Fitting a minibinder to adenylate kinase

This site on the adenylate kinase of Parabacteroides distasonis poses a mixed chemical problem. Arginines and exposed backbone lie beside a hydrophobic patch, so a binder has to cover nonpolar surface without stranding polar groups away from water.

The target sequence was: MLNVVIFGAPGSGKGTQSELIIKEYGLDHISTGDVLRGEMKAETELGKIAKDYIEKGQLVPDELIVDMLANVLDSKKPAKGVIFDGFPRTIPQAKALKKMLNERGTDVSVMLNLQVEEEELIKRLLERGKVSGRSDDNLETIKSRLDVYHTQTAPLADYYVGEGKHVAIKGMGTIEEIFGRIKEAVNNVK

The starting minibinder, 63 residues in three helices, was: RPFSLSKKEISRIITELKPFPEFASFEEFMIDLYEVESLEDLNSNGQRILFKFYQRMMALANQ

Here is the predicted structure of the unmutated complex.
């Protein structure tokens, strides 16, 4: 079972590459939003608790998210595996994800760390944001978002290096060139 | 009764939230949860939740 964690900064092209991975390997895509919407719509015990946090303007606790992911995994029973996008975001989440997958006879297969030079990210975000955004289309805001991303990602990269699962992917080049590097990494762990 | 924020109010709230590290995570979470392209596209319920988050951040800044 192929379970992929994918990381990429804002502007990295992670979404495009994730779509290509899903198509190539037949993976189910799991996001926190899909999981939360499903649990709240069904009015499950976990969905009711999560709704209370959300209604107070609070982020849903990590452990609750992992429990919801477990329910989705048990319900979907993915034939080929899963791609996790935007999750995990903390070391406790990463450990809980590993425990949950291990209980089901599997594990994270690879953590793909899509890396783009900061100057290129800034260029992409400034260009894209100016067309659709307004009050927040400045260098200072973009650099702050990238700093938050790198601060959150560094411990998670170290965690997956320690498990032998981290693969740095050069995110410079054409979509096809980048996806070629991703395929090489994924095929090495299949 | 539907909660409502004007576009000007939403823009101001977003601007004031930018300095908070928590906002990047909250923004991404809300965009994913409500399936919108920006916080300016939130429905009434989403706007109420954004305002609650804003109130929490402003309260923390005053401590």
């Amino acid at each position: 079972m192929l379970n992929v964690v994918i990381f990429g900064a804002p502007g990295s092209g992670k979404g495009t590459q994730s779509e290509l991975i899903i198509k190539e390997y037949g993976l189910d895509h799991i996001s926190t939003g899909d999981v939360l919407r499903g649990e709240m719509k069904a009015e499950t015990e976990l969905g009711k608790i999560a709704k209370d946090y959300i209604e107070k303007g609070q982020l849903v606790p990590d452990e609750l998210i992992v429990d919801m992911l477990a329910n989705v995994l048990d319900s979907k029973k993915p034939a080929k595996g899963v791609i996790f996008d935007g999750f995990p975001r903390t070391i406790p989440q990463a450990k809980a994800l590993k425990k949950m997958l291990n209980e089901r006879g599997t594990d994270v297969s690879v953590m793909l760390n899509l890396q783009v030079e900061e100057e290129e990210l800034i260029k992409r975000l400034l260009e894209r944001g100016k067309v659709s955004g307004r009050s927040d289309d400045n260098l200072e805001t973009i650099k702050s978002r990238l700093d938050v991303y790198h601060t959150q990602t560094a411990p998670l990269a170290d965690y997956y290096v320690g498990e032998g699962k981290h693969v740095a992917i050069k995110g410079m080049g054409t979509i096809e060139e980048i996806f070629g590097r991703i395929k090489e990494a994924v095929n090495n762990v299949k | 009764r539907p909660f409502s924020l004007s576009k000007k109010e939403i823009s101001r709230i977003i601007t004031e939230l930018k300095p908070f590290p928590e906002f990047a995570s909250f923004e991404e979470f809300m965009i994913d949860l409500y399936e919108v392209e920006s916080l300016e596209d939130l429905n009434s319920n989403g706007q109420r939740i954004l305002f609650k988050f804003y109130q929490r951040m402003m309260a923390l800044a005053n401590q």

The structures and binding effects described here are plausible, but all were computed and none measured. At the start, the binder's second helix set Phe29 against the target's Leu36, Ile54, Leu59 and Val60, while its third helix lay along target residues Ile54 to Gln58. Each step was built on the working design, the best so far, and ranked against it.

The first step made S25E and E28L in the second helix, where Ser25 hydrogen-bonded to target Gln152 and Glu28 formed a salt bridge with target Arg89. The variant's predicted engagement intensified, and it became the working design. Glu25 met target Leu59 and hydrogen-bonded to Gln93, despite the nearby negative charge of Asp62, while Leu28 rested against target Arg89 and Gln152. Together these contacts apparently outweighed the lost salt bridge.

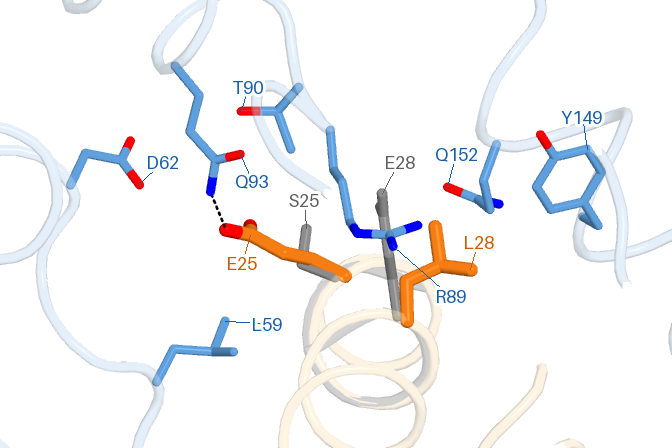
S25E and E28L near target Leu59, Arg89, Gln93 and Gln152, with the old binder laid onto the new pose, old side chains gray, new ones orange and target residues blue. Only one of the repeated predictions is pictured each time, with dashes for its possible hydrogen bonds; the text counts only contacts that most of the models share.

Next came L28M and E40Y, replacing that leucine and a loop glutamate paired with target Arg145. Under these changes, modelled binding was essentially unaffected, and the working design stood. Met28 traded target Arg89 for Val148, Tyr40 only grazed target Asp136, and binder Glu37 lost its salt bridge to target Arg128. Either those ion pairs were worth little or the new packing offset them.

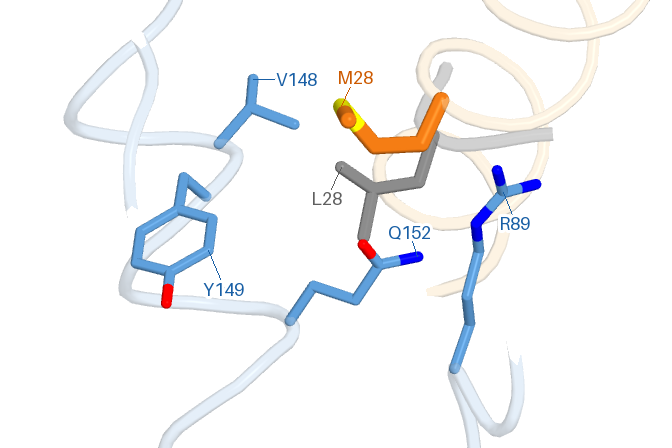
L28M among target Arg89, Val148, Tyr149 and Gln152.

K7S replaced a first-helix lysine with no stable target contact, and E25S replaced the glutamate bonded to target Gln93. Relative to the working design, predicted affinity was lowered. Ser25 still touched target Leu59 but made no bond to Gln93, and binder Phe29 came off that leucine. This suggested that glutamate's reach mattered, although an effect of K7S could not be excluded.

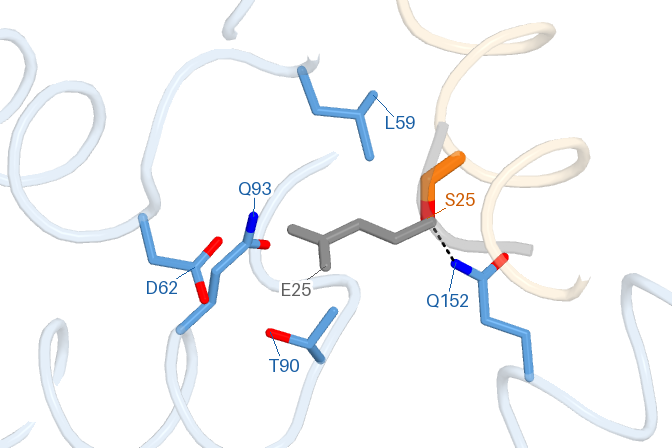
E25S beside target Leu59, Asp62 and Gln93.

In the third helix, I49M and R56P changed an isoleucine lying on target Ile54 and an arginine lying across target Gly57 and Gln58. With both in place, computed binding was far weaker. Met49 kept the Ile54 contact, but Pro56 had no lasting partner, and binder Phe26 left target Leu59. Proline lacks an amide hydrogen, so it may have disturbed the helix as well as removing the arginine's packing.

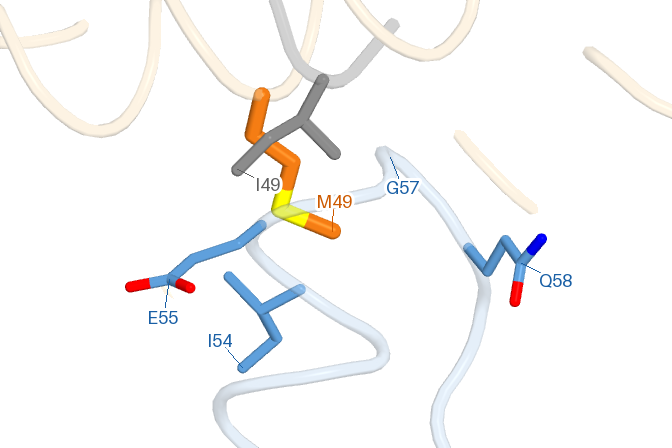
I49M near target Ile54, Glu55 and Gly57.

F26I and K52Y altered the binder's contacts with target Leu59 and Lys56, respectively. This variant's engagement was predicted to fade sharply. Ile26 scarcely reached Leu59, and Tyr52 moved onto target Ile54 and Glu55. Despite gains elsewhere, binder Asp32 lost its hydrogen bond to target Gly33, and binder Leu33 left Ile54. The smaller, branched isoleucine may have been a poor substitute for the ring, though either change could have shifted the fit.

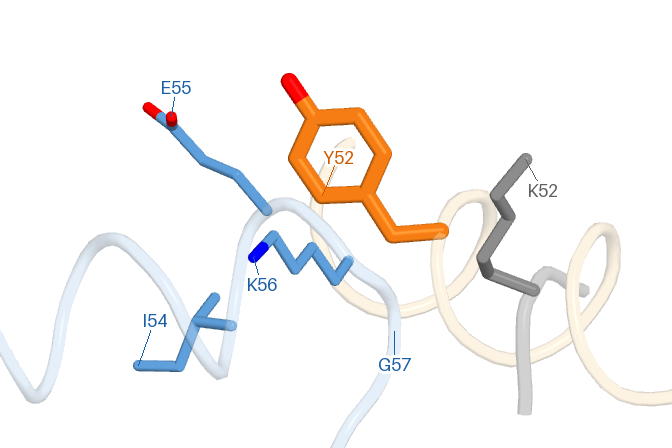
K52Y alongside target Ile54, Glu55 and Lys56.

L28D was then paired with I49M, changing the leucine against target Arg89 and Gln152 and the isoleucine against target Ile54. Under this pair, predicted binding was far worse. Asp28 only brushed Gln152 and formed no salt bridge with Arg89. Met49 stayed on Ile54, but binder Phe26 and Phe29 each lost hydrophobic packing. Aspartate was plausibly too short and polar here, although methionine, present in another large loss, also remained suspect.

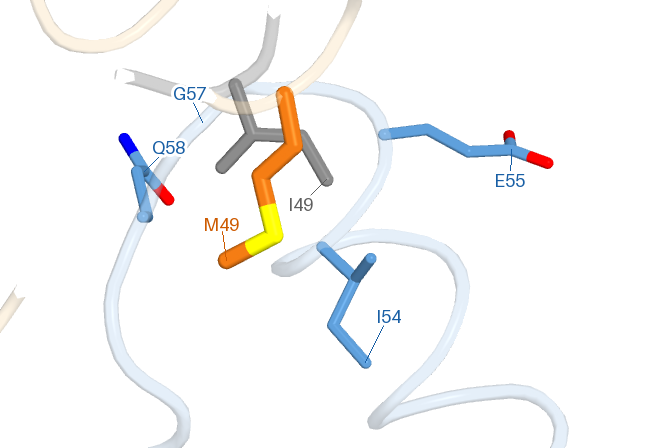
I49M with target Ile54, Glu55, Gly57 and Gln58.

F26H and I49L revisited the binder side chains touching target Leu59 and Ile54. Computed affinity was greatly lowered relative to the working design. The variant could not be placed reliably on the target, so there were no contacts to explain the result. A more polar ring at position 26 might suit a leucine neighbour poorly, but that was conjecture.

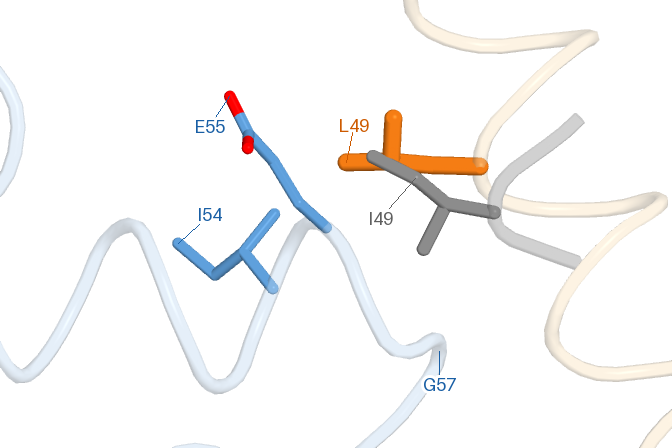
I49L in relation to target Ile54, Glu55 and Gly57.

E25W and R56Y put aromatic rings where the binder had bonded to target Gln93 and covered Gly57 and Gln58. With these in place, binding was expected to be much weaker. Trp25 settled against target Arg89, Thr90 and Gln152 without the hydrogen bond, Tyr56 retained only Gln58, and binder Phe29 lost target Leu59. The added bulk seemed not to replace the original fit.

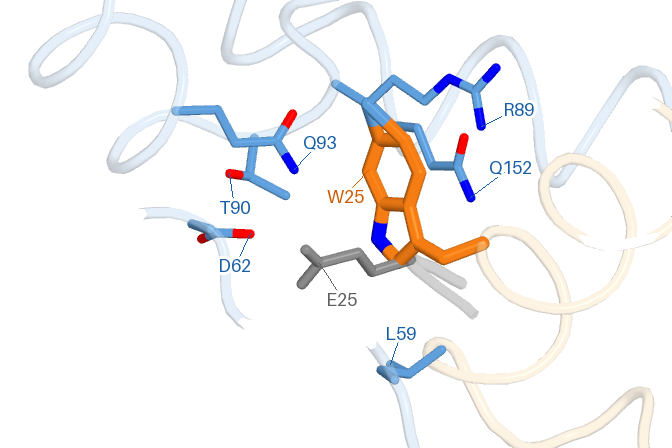
E25W among target Arg89, Thr90, Gln93 and Gln152.

R56Y was also combined with K7E, changing the same arginine over target Gly57 and Gln58 and the lysine that had no regular partner. The variant's modelled engagement faded markedly. Neither new residue held a contact, and binder Phe29 again left target Leu59. The shared loss of binder Arg56 was the simplest explanation, though the charge reversal at position 7 may have contributed.

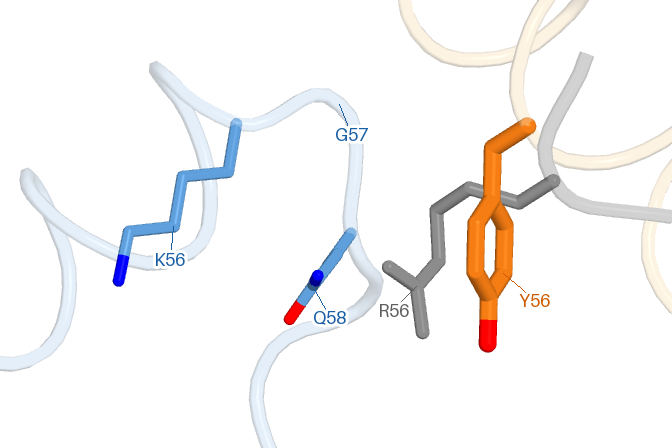
R56Y near target Lys56, Gly57 and Gln58.

A24W and L33Y enlarged two second-helix residues: Ala24 touched target Gln152, and Leu33 nestled against target Leu36 and Ile54. Under these changes, computed binding was worse. Trp24 spread onto target Arg89 and Val148. Tyr33 kept the backbone hydrogen bond to target Arg37 but packed against Arg37 and Met40 instead. Contacts with target Leu59, Gly57 and Arg128 lapsed elsewhere, suggesting that the rings were accommodated at their neighbours' expense.

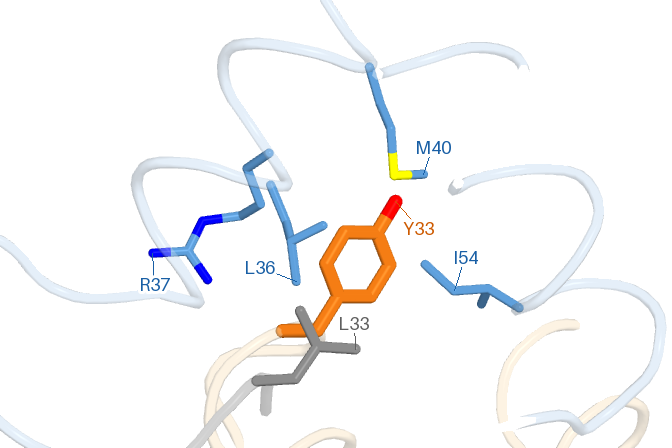
L33Y among target Leu36, Arg37, Met40 and Ile54.

E40Y returned alongside F53H, replacing the glutamate paired with target Arg145 and a third-helix phenylalanine resting on target Gly57. Predicted affinity was raised, and both changes were carried forward. His53 kept that packing and added a hydrogen bond to the glycine's backbone, while Tyr40 just skimmed target Asp136 and binder Glu22 reached target Leu59. The new bond, which a phenyl ring cannot make, was a plausible cause, but F53H was never tested alone.

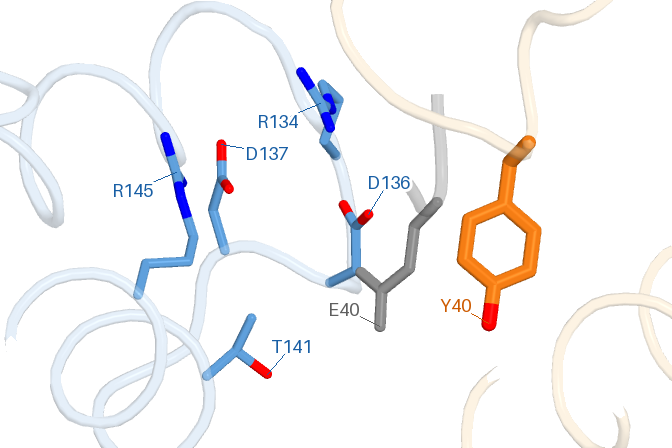
E40Y near target Asp136, Thr141 and Arg145.

Y34D and E35W changed a binder tyrosine with no persistent contact and a loop glutamate that paired with target Arg37, close to target Asp34. With the pair in place, modelled binding was far weaker. Trp35 lay against Arg37, and the new aspartate hardly touched it. Binder Glu25 and Leu28 also lost target Gln93 and Arg89, respectively. Moving the negative charge along by one residue apparently could not make up for the salt bridge.

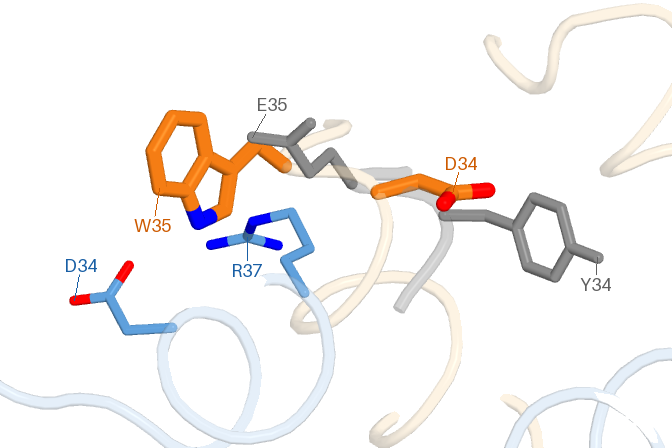
Y34D and E35W beside target Asp34 and Arg37.

E27M and I31E involved second-helix residues that had no consistent target contact at this stage. The variant's engagement was predicted to intensify, and it became the working design. Met27 packed against target Val148, and Glu31 formed a salt bridge with target Arg145. Hydrogen bonds also appeared from binder Lys18 to target Ser144 and from the Glu25 backbone to target Gln152. Exchanging acidic and nonpolar character across one helical turn probably matched each position to its neighbour.

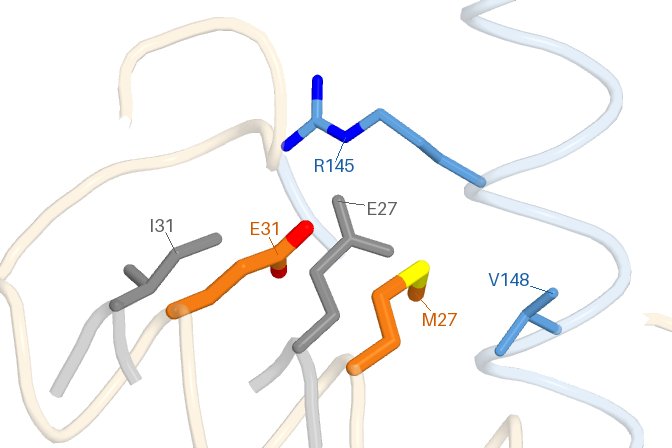
E27M and I31E facing target Arg145 and Val148.

K7A and H53R replaced the lysine, by now touching target Asp136, and the histidine bonded to target Gly57. Under these changes, predicted binding was about the same, and neither was kept. Ala7 lost its contact and binder Phe29 left target Leu59, but Arg53 preserved both the packing and the backbone bond. Position 53 seemed to accept either hydrogen-bond donor.

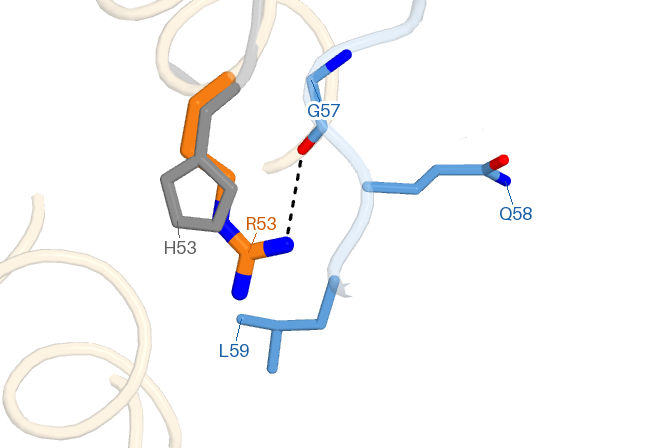
H53R beside target Gly57, Gln58 and Leu59.

D32E lengthened an aspartate that hydrogen-bonded to the target's Gly33 backbone and paired with Arg89, while I49V shortened the residue on target Ile54. Computed affinity was neither appreciably raised nor lowered, so the working design stayed. Glu32 kept the Gly33 bond and added one to target Ser31, perhaps offsetting the lost salt bridge and its approach to the target's acidic Asp85. Val49 still reached Ile54.

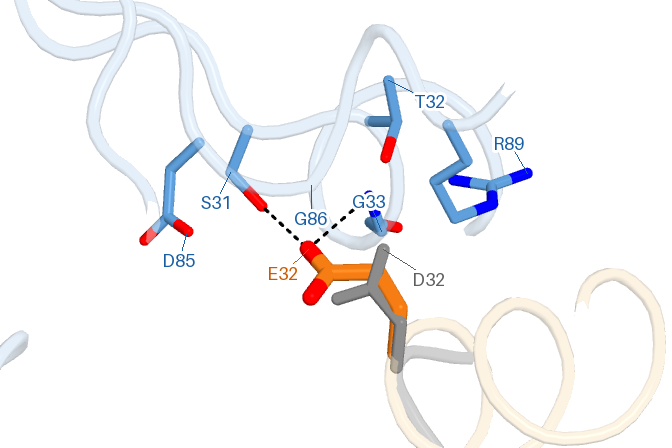
D32E among target Ser31, Gly33, Asp85 and Arg89.

E22T and R56Y changed a binder glutamate at the fringe of target Leu59 and the arginine on target Gln58. With both in place, predicted binding was far weaker. No dependable pose emerged, leaving the structural cause unknown, but the result agreed with every other variant lacking binder Arg56.

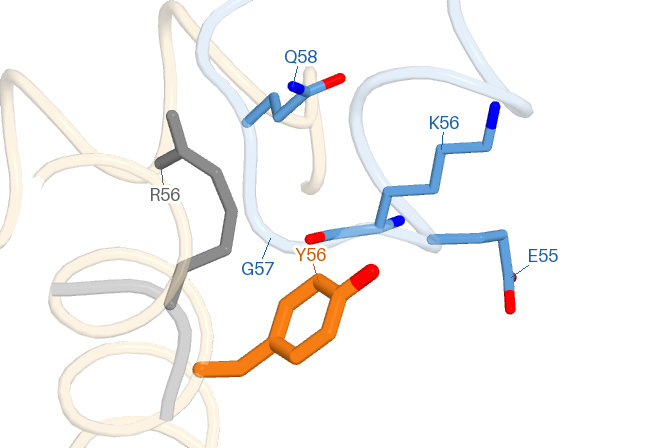
R56Y near target Lys56, Gly57 and Gln58, with the variant laid onto the earlier design's pose.

D32L replaced the aspartate that engaged target Gly33 and Arg89, and K52E reversed a charge lying loosely by target Glu55, Lys56 and Gly57. This variant's computed engagement faded. Leu32 packed against target Thr32, Gly33 and Gly86 without the side-chain hydrogen bond or salt bridge, while Glu52 remained peripheral. Packing was probably a poor exchange for those polar interactions, though K52E could have shared the cost.

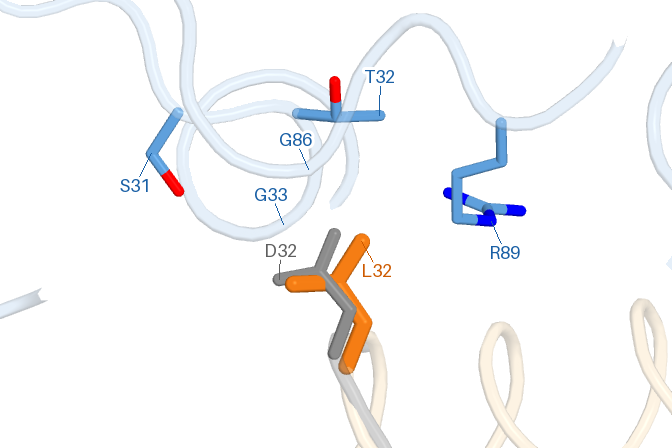
D32L among target Thr32, Gly33, Gly86 and Arg89.

E25N and D32W replaced the binder acids bonded to target Gln93 and to target Gly33 and Arg89. Under this pair, modelled binding was far worse. Asn25 hydrogen-bonded to Arg89 instead of Gln93. Trp32 touched only target Gly86, and even its backbone bond to target Arg37 was gone, suggesting that the ring was too large to let the helix sit as before.

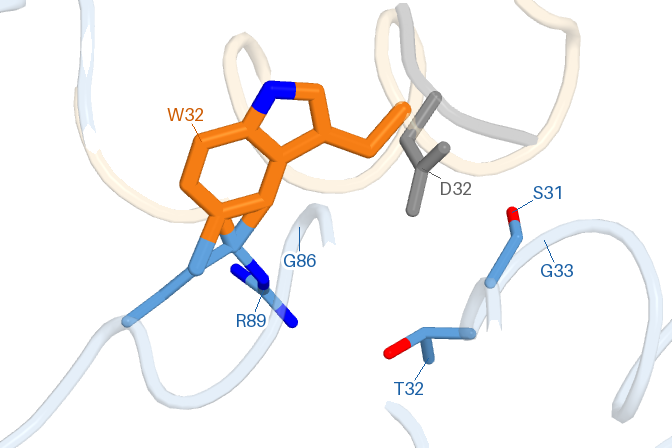
D32W near target Gly33, Gly86 and Arg89.

The best design overall carried S25E, E27M, E28L, I31E, E40Y and F53H. Its predicted binding ranked far above that of the start, and its interface was modelled with confidence.

Its sequence was: RPFSLSKKEISRIITELKPFPEFAEFMLFMEDLYEVESLYDLNSNGQRILFKHYQRMMALANQ

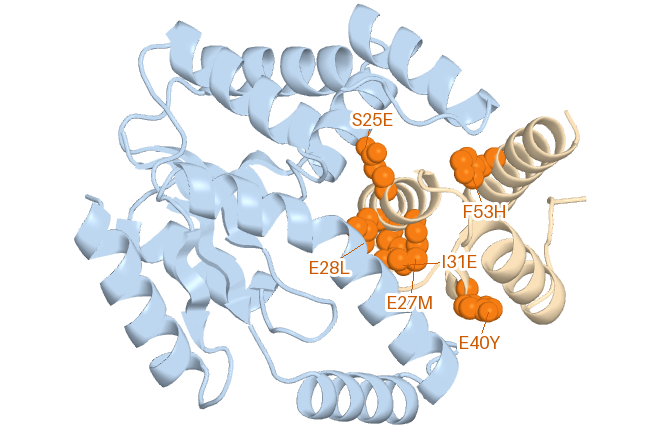
The final complex, with the target pale blue, the binder pale orange and side chains that differ from the start as orange spheres.

The predictions favored a second helix that combined nonpolar packing with well-placed acids. Binder Phe26, Phe29 and Leu33 covered the patch around target Ile54 and Leu59, while Met27 met target Val148 and Leu28 met target Arg89 and Gln152. Around them, binder Glu25 bonded to target Gln93, and binder Glu31, Asp32, Glu35 and Glu37 paired with target Arg145, Arg89, Arg37 and Arg128, respectively. Glutamate also appeared acceptable at 32. On the third helix, the models preferred isoleucine or valine at 49, a donor at 53 for the target's Gly57 backbone, and arginine at 56 against target Gln58.

Because changes came in pairs, the warnings were inferences too. The predictions argued against proline or tyrosine at binder position 56, giving up the phenyl ring at 26, removing the acids at 25, 32 or 35, placing aspartate at 28, and enlarging 24 and 33 together. Extra bulk generally fared worse than a side chain with the reach and chemistry to match the target group beside it.